The target is the NAD+-dependent, decarboxylating 6-phosphogluconate dehydrogenase (gndA) of Haloferax volcanii, and the binder is a 127-residue nanobody.

Target sequence: MQLGVIGLGRMGRIVVDRVLDAGHEVVAFDLSAEAVAAAADAGAEPADSVADLVDRLGDDKRIWLMVPAGDAVDATLDDLDPHLDGDDVVVDGGNSHFEESVRRAEACSAAYLDCGTSGGPAGAELGFSLMVGGPQWAYDELTPVFDAVATGPDGHGHMGDSGSGHYVKMVHNGVEYALMQAYGEGFELLAEGRYDLDLESVAKTWNNGAVIRSWLLELCEEAFREEGSDLGDVDDHVAGGSTGTWTVQEALEQEVPVPLIYQSLAERFGSRADDRFSRRLANRLRYGFGRHEVARKDD

Starting nanobody, numbered sequentially rather than by an antibody scheme: QVQLVETGGGLVQPGGSLRLSCTASGFTFSKYAMNWVRQAPGKGLEWLSRISWSGGSTYYADSVKGRFTISRDNAKNTLYLQMNSLQPDDTAVYFCARTTYKENPWTGYSTYSFDSWGQGTQVTVSS

The site centers on the target's D30–L31–S32 loop, with neighboring loops carrying D48, P68 and G94 and helices carrying R10, M11 and D79. At the start, binder residues A33, R50, W53, Y59 and Y112 surround target L31. From CDR3, Y101 hydrogen-bonds to target D30, E103 forms a salt bridge with target R10, and Y109 lies against target M11 and M66. All structures and effects described here come from computational prediction, not measurement. Each trial modifies the working design, the best so far, and is compared with it.

Trial 1, R50L/W106F/T107E, is disfavored by the calculation. Binder L50 still meets target L31, but F106 gives up the tryptophan's hydrogen bond to target E176 and its nonpolar contacts with M180, L216 and L219. Binder E107 only grazes the target, and binder Y109 loses its hydrogen bond to the target's G93 backbone. This trial alone cannot apportion the cost.

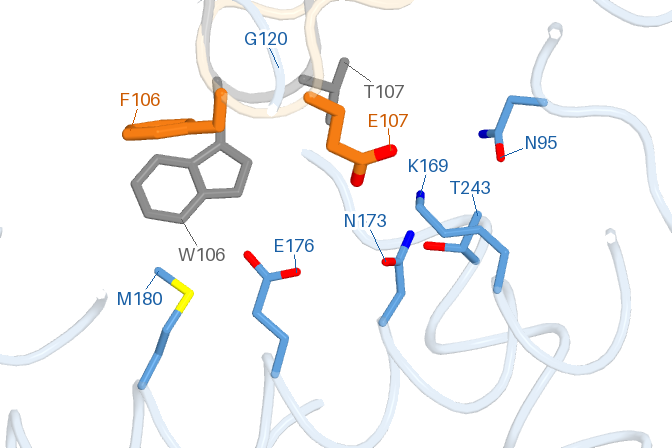
T107E and W106F near target N95, K169, E176 and M180, with old side chains in gray, new ones in orange and target residues in blue. Each close-up shows one of several predicted models, with close polar atoms joined by dashes; the text follows the consensus of the predictions, so the two can differ.

In trial 2, W106E/T111Y is predicted to destabilize the complex. Glutamate at binder position 106 leaves the patch around target M180 and merely brushes P121. Binder Y111, despite its size, engages target P68 no more than threonine does, so it appears to offer nothing in exchange.

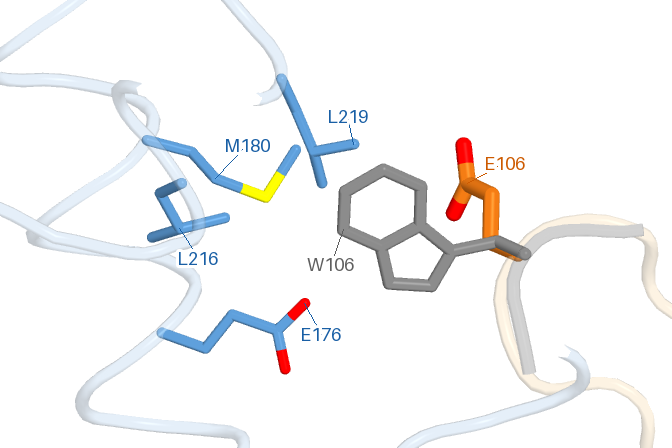
W106E with target E176, M180, L216 and L219.

Trial 3 introduces R50M/Y59K in CDR2 and is strongly disfavored. Methionine preserves contact with target L31, while lysine loses it but forms a salt bridge with target D79. Meanwhile, binder S57 loses its hydrogen bonds to target D79 and the V50 backbone, and binder K65 its salt bridge with target D78. The new charge pair may therefore come at the expense of the surrounding polar network, although neither change is tested alone.

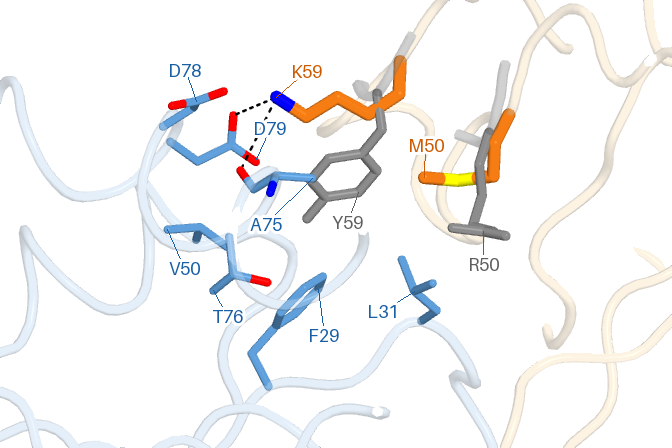
Y59K and R50M near target L31, V50, A75, D78 and D79.

Y101W/W106E/S116Y, in trial 4, is predicted to destabilize the complex greatly. Binder W101 keeps no stable hold on the target, whereas the tyrosine lies against G9 and hydrogen-bonds to D30. Binder position 106 again leaves its patch, and 116 has no lasting contact in either form. The penalty exceeds that of trial 2, which shares W106E, suggesting that losing Y101 is costly.

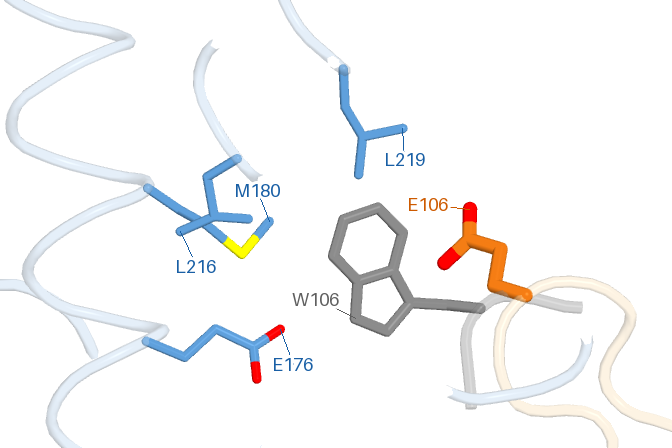
W106E beside target residues E176, M180, L216 and L219.

The calculation strongly disfavors A33Y/E103D in trial 5. The nanobody can no longer be placed reliably, so there are no new contacts to interpret. Tyrosine may be too bulky where binder A33 meets target L31, and the shorter aspartate may fail to reach target R10, but both explanations are conjecture.

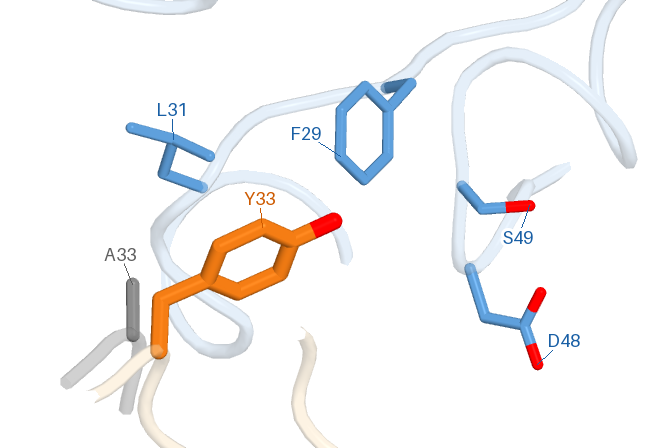
Binder change A33Y with target F29, L31, D48 and S49.

Trial 6, R50L/W106F, is slightly favored and becomes the working design. Leucine offers target L31 a nonpolar partner in place of a charged one, and binder Y59 exchanges contact with L31 for a hydrogen bond to target D79. Binder F106 only skims target G120 and P121, so the tryptophan's contacts are dispensable here. Trial 1 differs solely by T107E, which marks that change as unfavorable in this background, perhaps because it disturbs binder Y109.

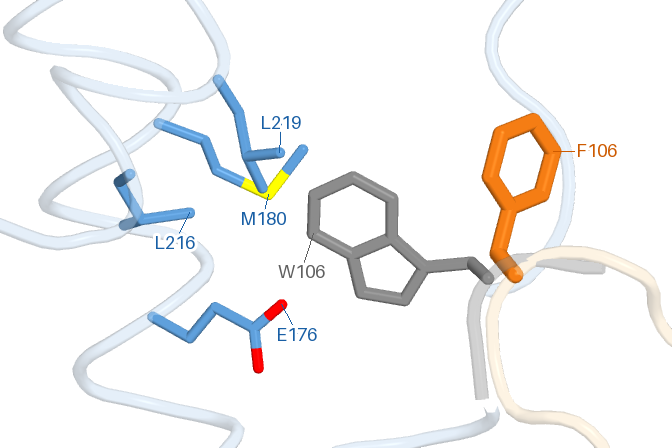
W106F with target E176, M180, L216 and L219.

In trial 7, F106E/S110I/S116Y is predicted to stabilize the complex, and all three changes are carried forward. Binder I110 rests against target G9 and P68, where serine hardly reaches the proline, and binder Y101 gains a hydrogen bond to the target's S32 backbone. Binder E106 sits near the like-charged target E176, while Y116 remains off the interface. The added nonpolar surface of isoleucine is the likeliest source of the gain, though it is not isolated.

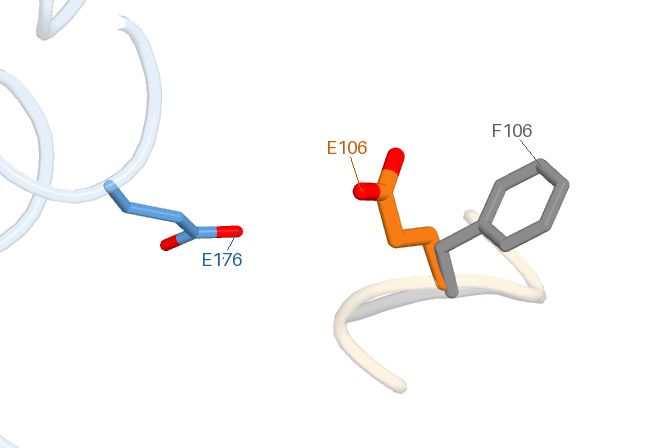
F106E beside target E176.

Trial 8, S30R/I110V/Y116V, leaves predicted stability essentially unchanged and is not adopted. Binder R30 only grazes target A33, as serine does, and V116 finds no partner. The smaller V110 touches target G9 and P68 more lightly, and binder Y101 loses its hold on target S32, with no evident net cost.

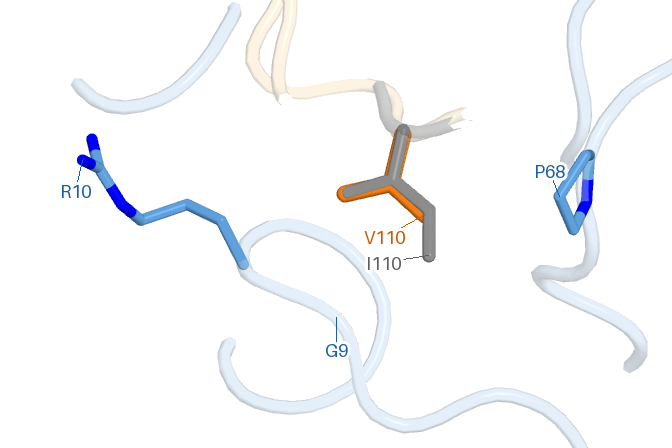
I110V with target G9, R10 and P68.

T58K/I110V/Y116V, in trial 9, is neutral in the calculation, so the working design stands. Binder positions 58 and 116 make no persistent contact before or after, and V110 still rests on target P68. Together with trial 8, this suggests that either branched side chain serves at 110 and that 116 need not be aromatic.

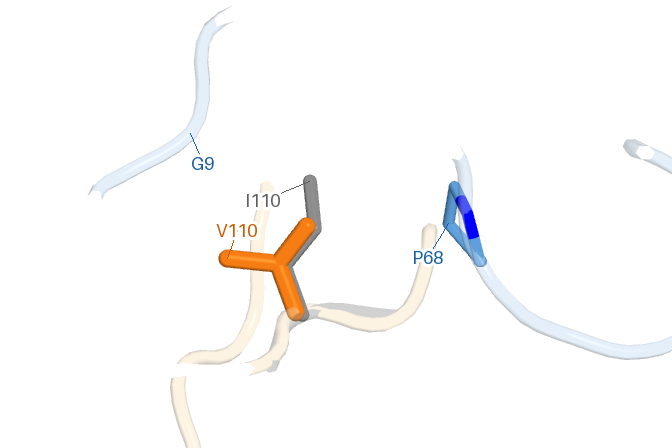
I110V with target G9 and P68.

Trial 10 makes the single change Y109W, which is predicted to destabilize the complex. Tryptophan occupies the same pocket of target M11, M66, G94 and N95 but lacks the hydrogen bond to the G93 backbone. A restored salt bridge between binder K65 and target D78 does not compensate. The pocket seems to reward tyrosine's hydroxyl as well as its ring.

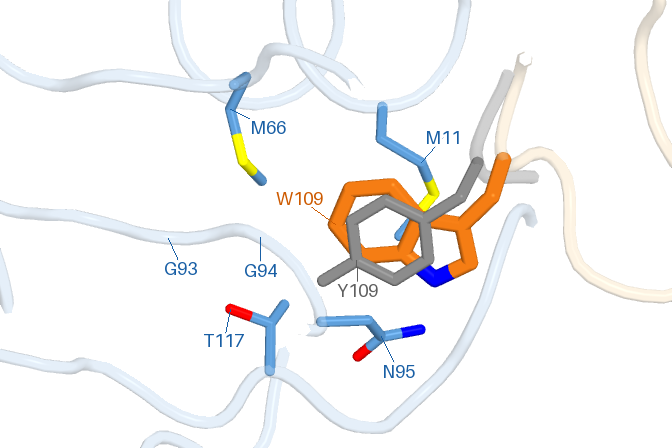
Y109W among target M11, M66, G93, G94, N95 and T117.

In trial 11, T99L is slightly favored by the calculation and joins the working design. Threonine at this CDR3 position makes no sustained contact, whereas leucine reaches target L31. A longer, nonpolar side chain plausibly helps shield the target's leucine from water.

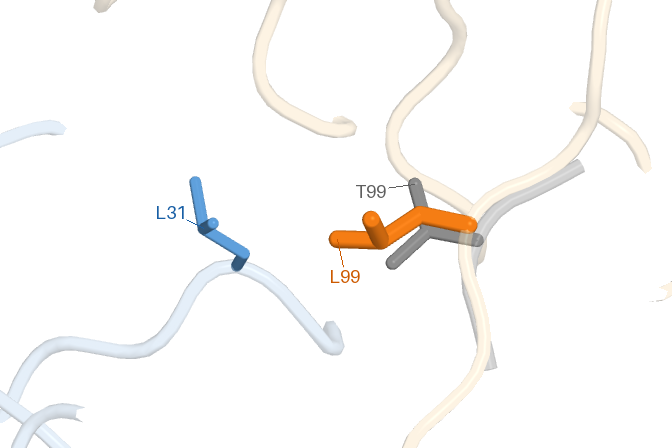
T99L beside target L31.

Trial 12, L99T/S113T/Y116S, is disfavored. The return to threonine removes the contact between binder position 99 and target L31, although binder A33 regains contact there. Binder positions 113 and 116 stay off the interface. The reversal is consistent with trial 11, but indirect effects of the other two changes cannot be excluded.

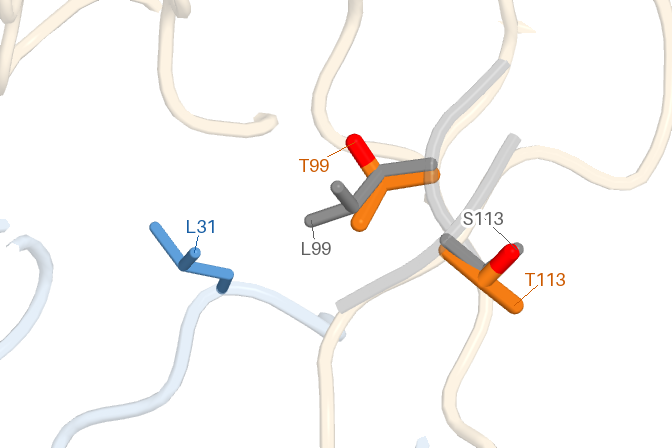
L99T and S113T with target L31.

Y101L, in trial 13, is predicted to destabilize the complex. Tyrosine lies against target D30 and S32, hydrogen-bonding to the former and to the backbone of the latter. Leucine has no polar side-chain group and only brushes them, and the backbone hydrogen bond between binder K31 and target A33 also disappears. As the tryptophan in trial 4 suggests, hydrophobic bulk seems a poor substitute at this polar spot.

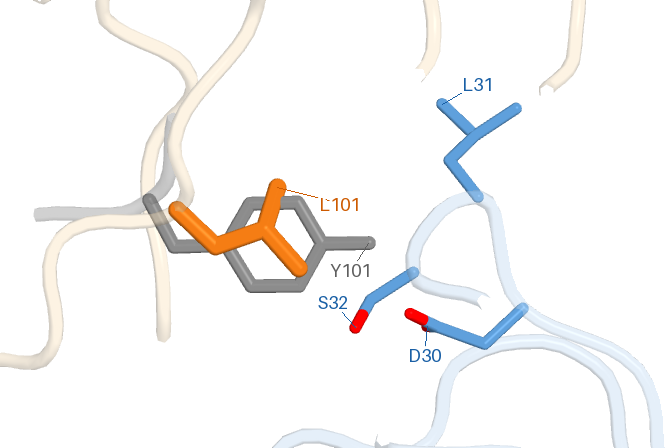
Y101L with target D30, L31 and S32.

Trial 14 introduces G56H, which the calculation disfavors. Glycine scarcely reaches target S49, while histidine adds a hydrogen bond to target D48. However, binder L50 loses contact with target L31, and binder S57 its hydrogen bond to the target's V50 backbone. Accommodating a side chain here may displace CDR2.

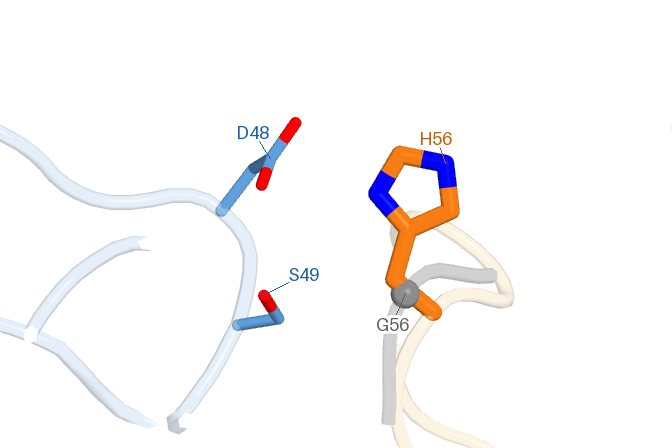
G56H with target D48 and S49.

The best design overall is that of trial 11. It carries R50L/T99L/W106E/S110I/S116Y relative to the start, is strongly favored over it by the calculation, and has a confidently predicted interface.

Final sequence: QVQLVETGGGLVQPGGSLRLSCTASGFTFSKYAMNWVRQAPGKGLEWLSLISWSGGSTYYADSVKGRFTISRDNAKNTLYLQMNSLQPDDTAVYFCARLTYKENPETGYITYSFDYWGQGTQVTVSS

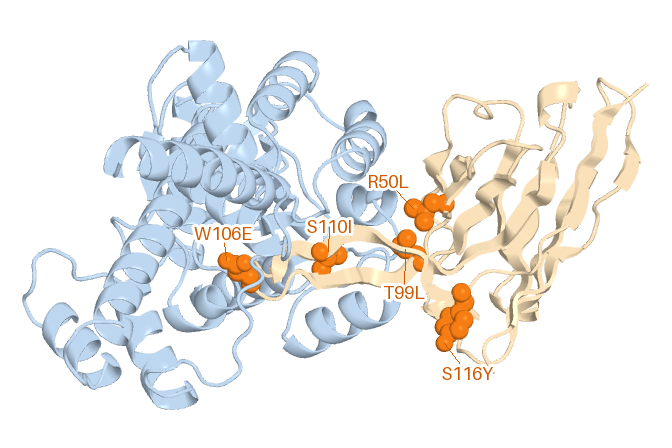
The whole final complex, with the target in pale blue, the binder in pale orange and side chains that differ from the start as orange spheres.

Against this target, the predictions favor a binder that encloses target L31 in nonpolar and aromatic side chains, here L50, W53, L99 and Y112, and offers target P68 an isoleucine or valine at position 110. They favor tyrosine at binder positions 101 and 109, where a ring combines close contact with hydrogen bonding to target D30 and the G93 backbone, respectively. Around this core, binder K31, S54, S57 and Y59 hydrogen-bond to target A33, D48, V50 and D79, and binder E103 pairs with target R10, though none of these is tested alone. Binder E106 and Y116 are retained without evidence of a benefit of their own.

The predictions argue against replacing Y101 or Y109, placing glutamate at 107, and making the combined changes A33Y/E103D or R50M/Y59K. They also prefer glycine to histidine at binder position 56, where a new polar contact appears not to repay the disruption of those CDR2 already makes.